Client: How does a nanobody hold a site that mixes greasy helical side chains, charged groups and the polar backbone of a strand? My target is the sulfurtransferase TusB.

Target sequence: MMNKSLYLLQSSFSATPAALEKLAQVYGPEDSVVLMGESVLQFQQPFLQRLDRIYVLDTDAEILAGQTSEHMQIISYAEFADLCLNYSRCIRLN

Starting nanobody: ELQLVESGGGLVQAGGSLTVSCAASGFLVSDNNMGWSRQAPGKERELVAGIILGALPGYADTVKGRFTISRDNAKNTLYLQMNSLKPEDTAMYYCARFGQDGDEIGLEADYWGQGTQVTVSG

Predicted starting complex, target first:
């Protein structure tokens, strides 16, 4: 069985760096992360900048006020649901 | 006692439509992450559609736009409407429940039924 995890990071702005430290310790090369809520404001954190791609929901991307990066893929809820089916598990981090 | 009973499979011509059903007992489909997997002869079982994370329907690329997953909470039943069927869709179709342990949702089923055969002839 493929062992790919989709991480769902939904932390307060101030708690997100600690959540990213936890994520960095378990994150594998085939894993992916979706930023949700206030955590999207931390998209420039070094760990996230090292990833080839990060996902952000379109409704949450509104708080970025136009800030983006090339490795950020903004997705709809429908695309998020499809994305989840590509992984062995989905794990909420908060 | 937990049970998942699939029904509605059969032989259908390419381009046709078919709906398969999954009656659940022992738990509520509305409270659980649910999906449909299929296994064609000689292939690994693959997840084709799911309703997870509260009610988000998701689809594998191979069926997106042709298949629709839905549920009827009053009947405690999960459905898969399959349109524009192709011979490649020939498989045993299994209803699945995905386990949840706190903040983790495994997308390998913790319960599944015995399946219902769908055969698409050209």
């Amino acid at each position: 069985m493929m062992n790919k995890s989709l991480y769902l990071l939904q932390s307060s702005f101030s708690a997100t760096p600690a959540a990213l430290e936890k994520l960095a310790q378990v994150y594998g090369p085939e894993d992916s992360v979706v930023l949700m809520g206030e955590s999207v404001l931390q998209f420039q954190q070094p760990f996230l900048q090292r990833l080839d791609r990060i996902y952000v929901l379109d409704t949450d991307a509104e708080i970025l006020a136009g800030q983006t990066s090339e490795h950020m893929q903004i997705i709809s809820y429908a695309e998020f649901a499809d994305l989840c089916l590509n992984y062995s598990r989905c794990i909420r981090l908060n | 006692e937990l049970q998942l009973v699939e029904s509605g499979g059969g032989l259908v011509q390419a381009g046709g439509s078919l709906t398969v059903s999954c009656a659940a007992s022992g738990f509520l489909v509305s409270d659980n992450n649910m999906g449909w997997s299929r296994q064609a002869p000689g292939k690994e079982r693959e997840l084709v559609a799911g309703i997870i994370l509260g009610a988000l329907p998701g689809y594998a690329d191979t069926v997106k736009g042709r298949f629709t997953i839905s549920r009827d909470n009053a009947k405690n039943t999960l459905y898969l409407q399959m349109n524009s069927l192709k011979p490649e869709d020939t498989a045993m179709y299994y209803c699945a429940r995905f386990g949840q342990d706190g903040d983790e949702i495994g997308l390998e089923a913790d319960y599944w039924g015995q399946g219902t055969q769908v055969t698409v002839s050209g």

Consultant: It has to cover the hydrophobic surface while giving buried polar groups new partners. Every structure and binding outcome here is computed, not measured. Numbering is sequential along each chain, with no antibody scheme.

In the starting model, the binder's CDR2 residues I52, L53 and L56 cover target Y77, F80 and C84 on a helix. From the framework, L47 rests on target L85 and K64 forms a salt bridge with target D82. CDR3 runs along target S88 to R92. This design is our first reference, meaning the best so far, on which each mutant is built.

Client: What happens with D103K, I105W and E108S?

Consultant: D103 and I105 make backbone hydrogen bonds with target R92 and C90 respectively, D103 also leans on that arginine, and E108 grazes target S88. Predicted affinity falls, and the mutant has no reliable pose. Lysine beside arginine may be repelled, or tryptophan may be too large, but the effects cannot be separated.

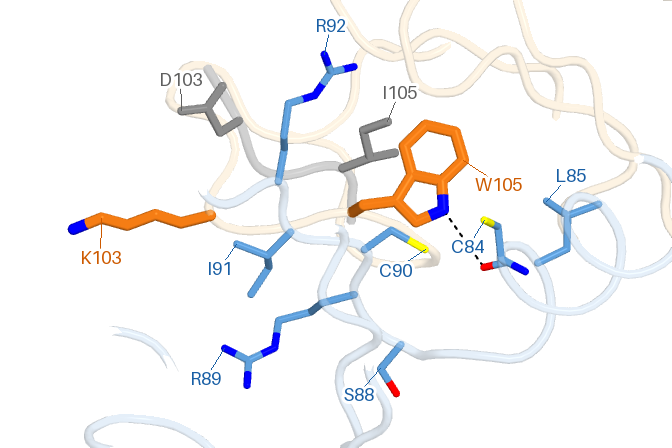
I105W and D103K beside target C90, I91 and R92, with old side chains in gray, new ones in orange and target residues in blue. Only one of the repeated predictions is pictured each time, with dashes for its possible hydrogen bonds; the text goes by what most predictions agree on, which may be fewer bonds.

Client: And L56V with Y59R, in CDR2?

Consultant: L56 lies against target Y77 and F80, while the backbone of Y59 hydrogen-bonds to target D82. Here predicted affinity falls, with no dependable placement. Valine may be too short to reach both rings, though the arginine could also be responsible.

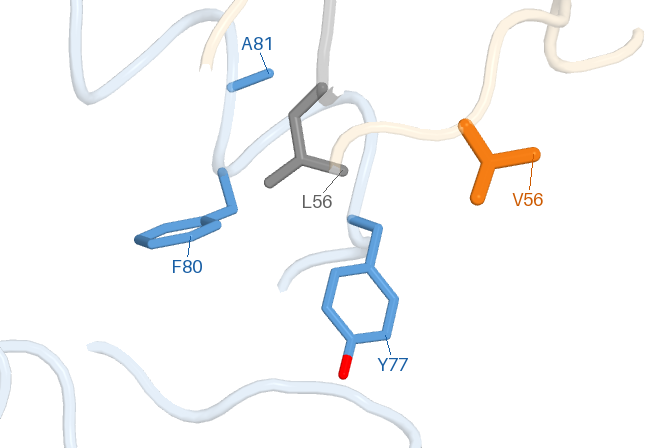
L56V laid onto the reference pose, near target Y77, F80 and A81.

Client: What about P57S, G102Y and I105Y?

Consultant: P57 brushes target A81 and D82, G102 has no lasting contact, and I105 pairs with the backbone of target C90. The combination lowers predicted affinity and leaves the pose uncertain. Replacing a proline and a glycine could reshape both loops, and two tyrosines need considerable room.

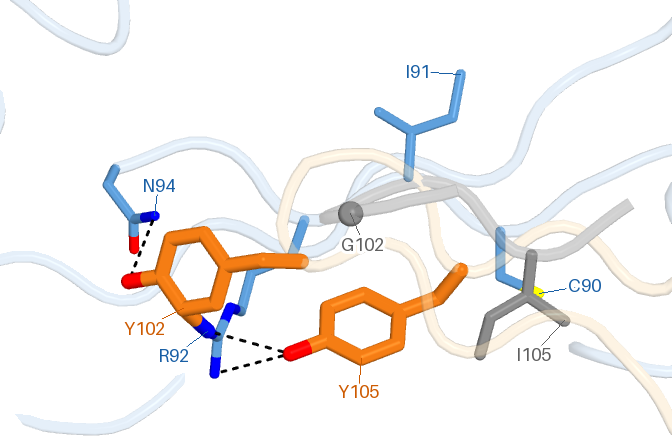
G102Y and I105Y near target C90, I91 and R92.

Client: How do L53I and E108T fare?

Consultant: L53 sits against target F80, and E108 only just reaches target S88. Predicted affinity falls. No trustworthy pose emerges, so it is only an inference that isoleucine, which branches closer to the backbone, fits the ring less well. The threonine may matter too.

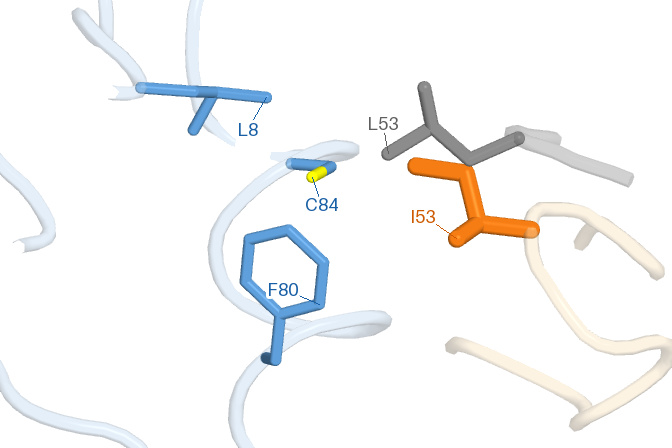
L53I with target L8, F80 and C84.

Client: Suppose we combine L56Y, G58L and E108L.

Consultant: L56 covers target Y77 and F80, G58 skims target A81, D82 and L85, and E108 grazes target S88. This mutant's predicted affinity falls, and its placement is unresolved. Larger side chains at 56 and 58 may crowd the helix.

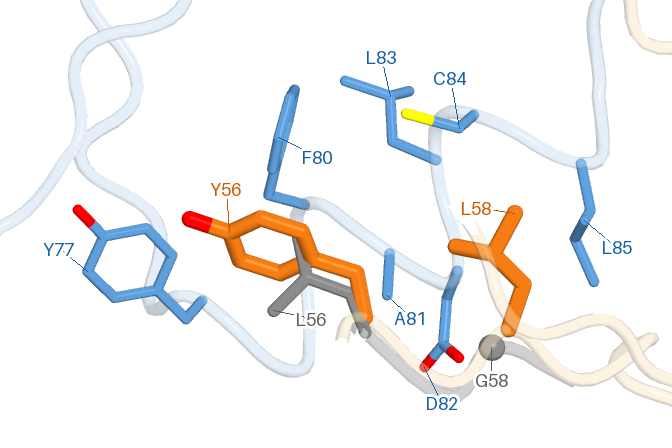
L56Y and G58L laid onto the reference pose, beside target Y77, F80, A81, D82 and L85.

Client: And L56Y alongside I105L and L107Q?

Consultant: L56 meets those same two rings. I105 and L107 pair with the backbone of target C90 and S88 respectively, and L107 also rests against that serine. Predicted affinity falls, without a convincing pose. Glutamine may be too polar for the leucine's place, though any of the three could contribute.

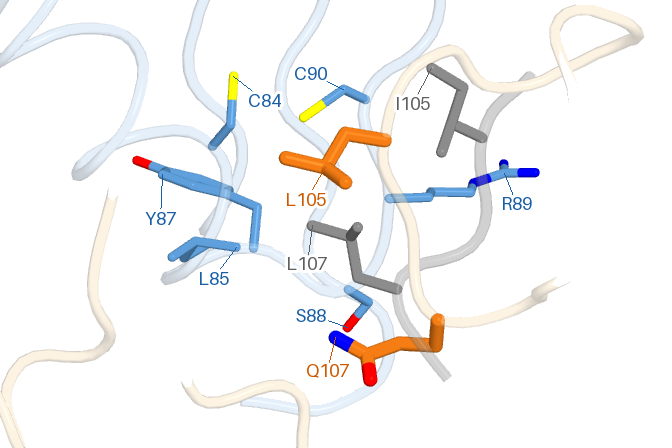
L107Q and I105L near target C84, L85, S88 and C90.

Client: What does L107H do alone?

Consultant: It replaces the leucine that touches and hydrogen-bonds to target S88. Predicted affinity falls, and the model cannot place the binder securely. Histidine can make the same backbone bond, so its side chain is the likely cause, perhaps being too polar beside target C84 and L85.

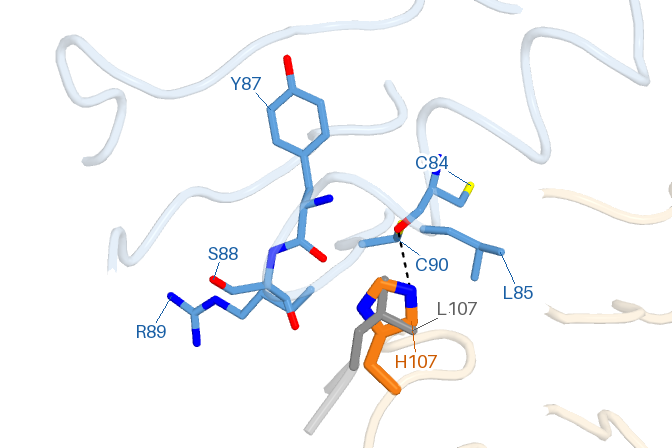
L107H beside target C84, L85 and S88.

Client: How about G102I, D103I and L107V?

Consultant: G102 has no steady partner, while D103 and L107 touch and pair with target R92 and S88 respectively. Predicted affinity falls, with no settled pose. Removing a negative charge near arginine may be costly, and three beta-branched residues may alter the loop's shape.

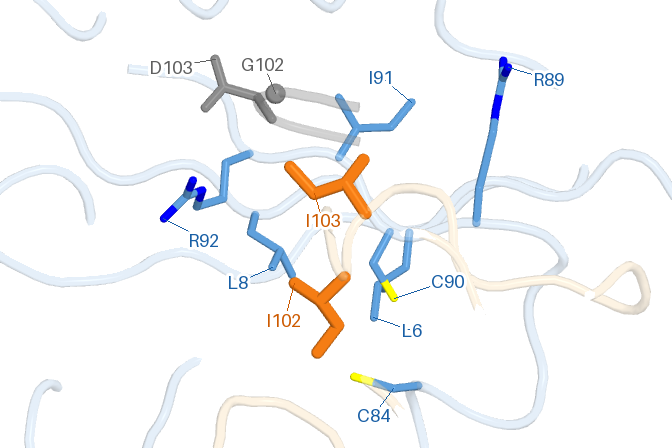
D103I and G102I laid onto the reference pose, near target C90, I91 and R92.

Client: What happens with G106N?

Consultant: G106 only brushes target S88 and R89. Predicted affinity rises sharply, and this mutant becomes the reference. N106 merely grazes target S88, so contacts do not explain the gain. Its two neighbors both pair with the target backbone, and replacing the flexible glycine between them may help hold that stretch in its binding shape.

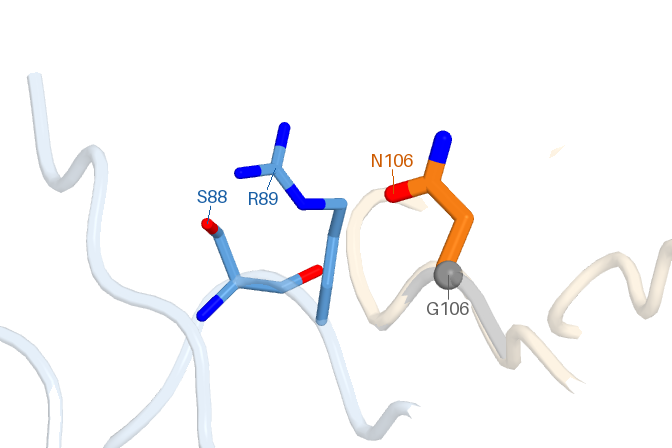
G106N beside target S88 and R89.

Client: With N106 in place, what about G58Y?

Consultant: G58 lies in light contact with target A81, D82 and L85. Predicted affinity falls steeply, and no reliable pose remains. Glycine probably allows a close approach to the helix that an aromatic ring would block.

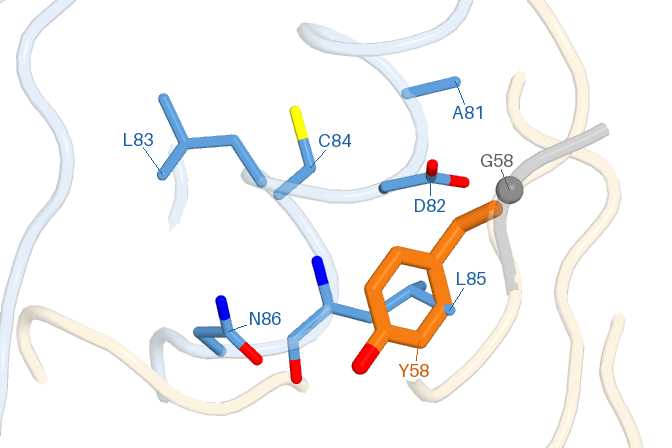
G58Y laid onto the reference pose, against target A81, D82 and L85.

Client: And I52N?

Consultant: I52 touches target C84 in the starting design but has no steady contact in this reference. There is a large fall in predicted affinity, and the pose becomes uncertain. The reference's contacts do not account for that. Isoleucine may support CDR2 or the hydrophobic surface around it in a way that polar asparagine cannot.

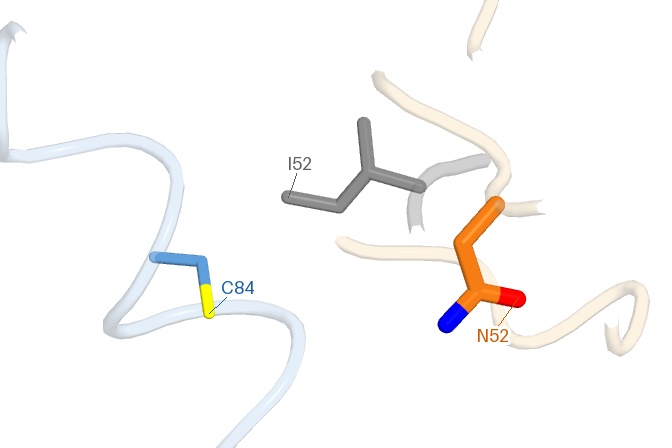
I52N laid onto the reference pose, near target C84.

Client: What does L107F do?

Consultant: L107 still rests on target S88 and pairs with its backbone. Predicted affinity is about unchanged, so the reference keeps leucine. F107 retains the hydrogen bond and spreads across target C84, L85, S88, R89 and C90, while binder L56 gains contact with target F80. The ring appears to fit, but broader contact brings no clear benefit here.

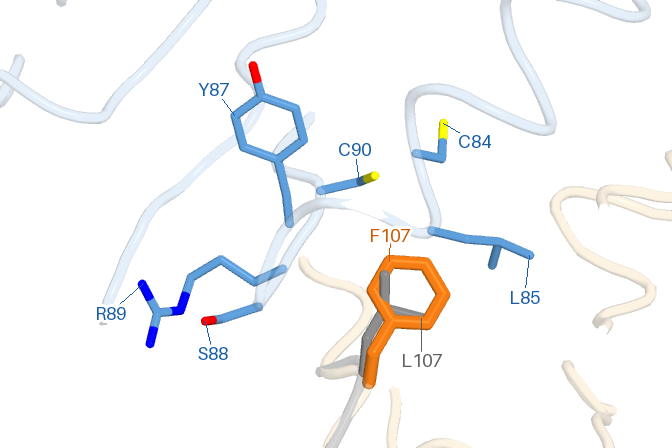
L107F among target C84, L85, S88, R89 and C90.

Client: How does G58P fare?

Consultant: This is again the glycine skimming target A81, D82 and L85. Predicted affinity falls heavily, with no dependable placement. Proline and tyrosine are very different, yet both cost a lot, which suggests that the position needs glycine's small size or its backbone freedom.

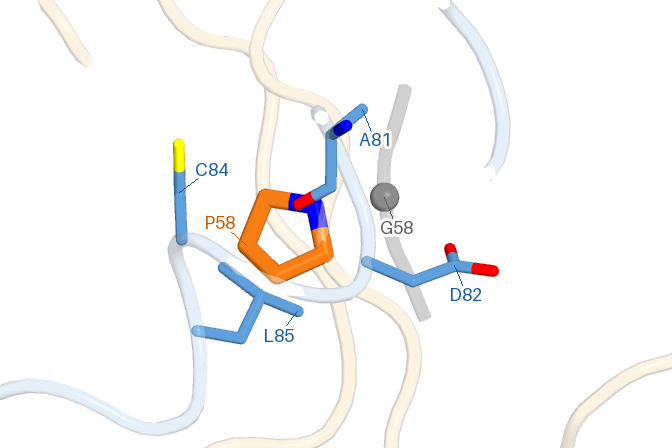
G58P laid onto the reference pose, beside target A81, D82 and L85.

Client: What about D103S with I105T?

Consultant: D103 leans on target R92 and pairs with its backbone, and I105 pairs with target C90. Predicted affinity falls far below the reference, and the pose is unresolved. Both new residues could in principle keep those bonds, so lost charge at 103 or lost hydrophobic bulk at 105 may be responsible.

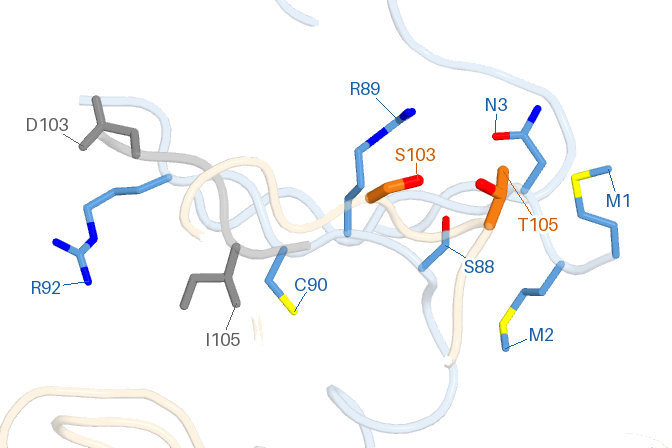
D103S and I105T laid onto the reference pose, near target R89, C90 and R92.

Client: And L53F with E104T?

Consultant: L53 contacts target F80. E104 lies against target R89 and I91 and forms a salt bridge with the arginine. Predicted affinity rises, and both replacements enter the reference.

F53 reaches target L8 as well as F80, while T104 keeps both neighbors without the salt bridge. Binder L56 gains target F80, and L107 stops packing against target S88. The larger ring may fill the hydrophobic patch better, but neither replacement is tested alone.

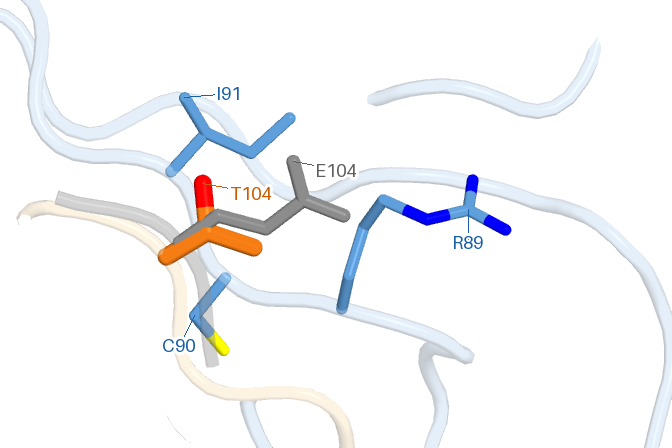
E104T beside target R89, C90 and I91.

Client: From there, what do T104M, N106H and L107Y do?

Consultant: T104 rests on target R89 and I91, N106 brushes target S88 and R89, and L107 has its backbone bond to target S88. Predicted affinity falls. M104 keeps the same partners, H106 grazes target S88, and Y107 keeps the bond while covering target C84, L85 and S88 to C90. These contacts offer no clear explanation. Burying a hydroxyl or losing asparagine's possible effect on the loop could be the cost.

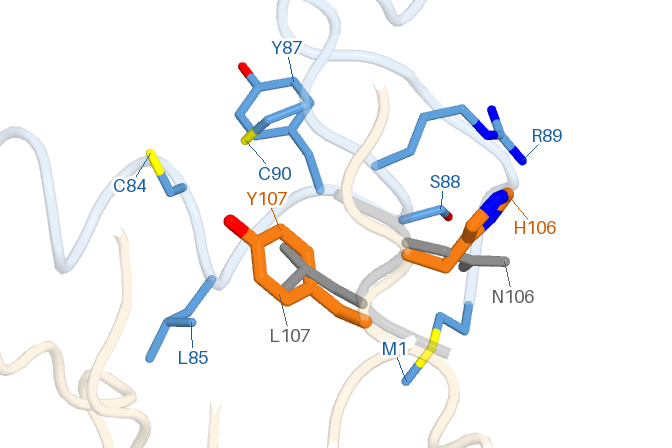
L107Y and N106H near target C84, L85, S88 and R89.

Client: What about Y59K and L107N?

Consultant: Both old residues hydrogen-bond through their backbones, Y59 to target D82 and L107 to target S88. Predicted affinity falls sharply, leaving no credible pose. A small polar residue at 107 may suit its greasy surroundings poorly, and losing the tyrosine may unsettle CDR2.

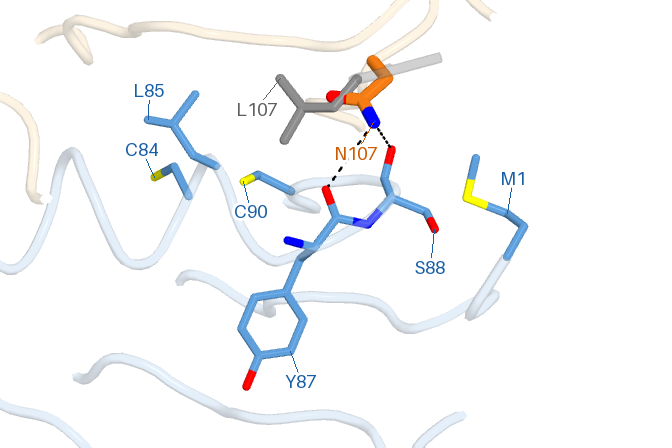
L107N beside target C84, L85, S88 and C90.

Client: How do I52V, L56W and Y59S fare?

Consultant: In this reference I52 touches target C84, L56 spans target Y77, F80 and A81, and Y59 bonds to target D82. Predicted affinity falls by a wide margin. V52 contacts target A81 and C84, and S59 keeps the backbone bond, but W56 retains only target Y77. Tryptophan may be too bulky to settle against the helix, although the other replacements could share the blame.

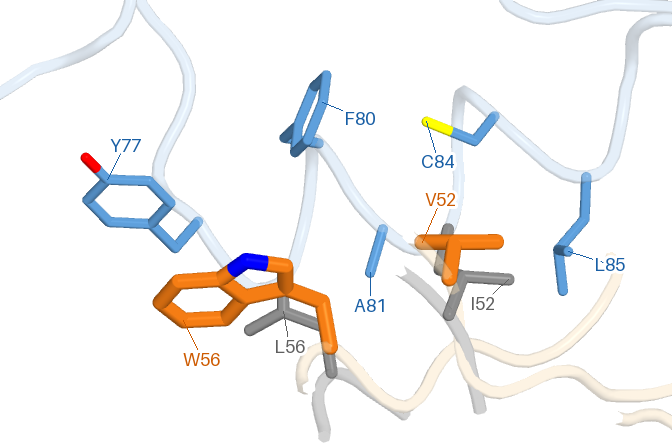
L56W and I52V with target Y77, F80, A81 and C84.

Client: And P57K, I105T and L107F?

Consultant: P57 grazes target A81, while I105 and L107 pair with the backbone of target C90 and S88 respectively. Predicted affinity rises, and all three are carried forward.

Both backbone bonds persist, F107 covers target C84, L85 and S88 to C90, and K57 lightly touches target A78, A81 and D82. Binder I52 gains target A81, and F53 trades target L8 for C90. The ring's packing may help, as may lysine's charge near the aspartate. However, L107F alone is neutral in an earlier reference and I105T appears in a losing pair, so the credit belongs to the combination.

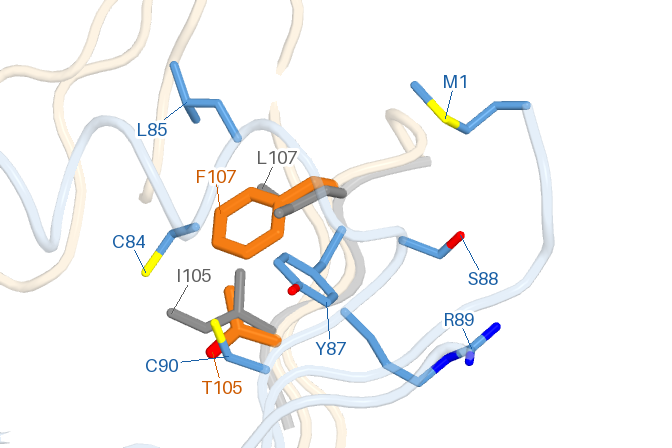
L107F and I105T beside target C84, L85, S88, R89 and C90.

Client: Which design is best overall?

Consultant: That mutant, which carries L53F, P57K, E104T, I105T, G106N and L107F. Its predicted affinity is far above the starting design's, and its interface is modeled with confidence.

Final nanobody: ELQLVESGGGLVQAGGSLTVSCAASGFLVSDNNMGWSRQAPGKERELVAGIIFGALKGYADTVKGRFTISRDNAKNTLYLQMNSLKPEDTAMYYCARFGQDGDTTNFEADYWGQGTQVTVSG

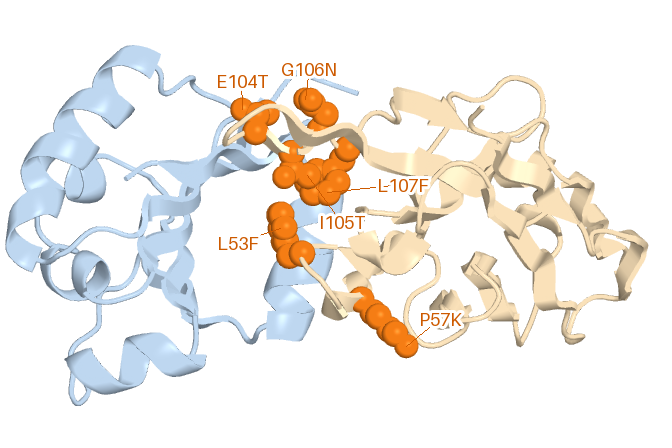
The final complex, with the target in pale blue, the binder in pale orange and side chains that differ from the start as orange spheres.

Client: So what does this target want from a binder?

Consultant: On the helix, the predictions favor hydrophobic side chains of suitable shape: I52 against target A81 and C84, F53 against target F80, and L56 across target Y77 and F80, with glycine kept at 58. Around them, the backbone of Y59 and the charge of K64 engage target D82, L47 covers target L85, and E44 hydrogen-bonds to the backbone of target M1. No mutant tests those three framework residues.

Along the strand, they favor a CDR3 whose backbone at 103, 105 and 107 pairs with target R92, C90 and S88. Asparagine at 106 is the one replacement that raises predicted affinity on its own, despite hardly touching the target. Aspartate stays at 103, threonines serve at 104 and 105 in the best combination, and the salt bridge to target R89 appears dispensable. Position 107 suits leucine or phenylalanine.

The predictions argue most directly against tyrosine or proline at 58, asparagine at 52 and histidine at 107. With less certainty, because the evidence comes from combined replacements, they also discourage other polar residues at 107, large aromatics at 56 or 105, and giving up D103 or Y59.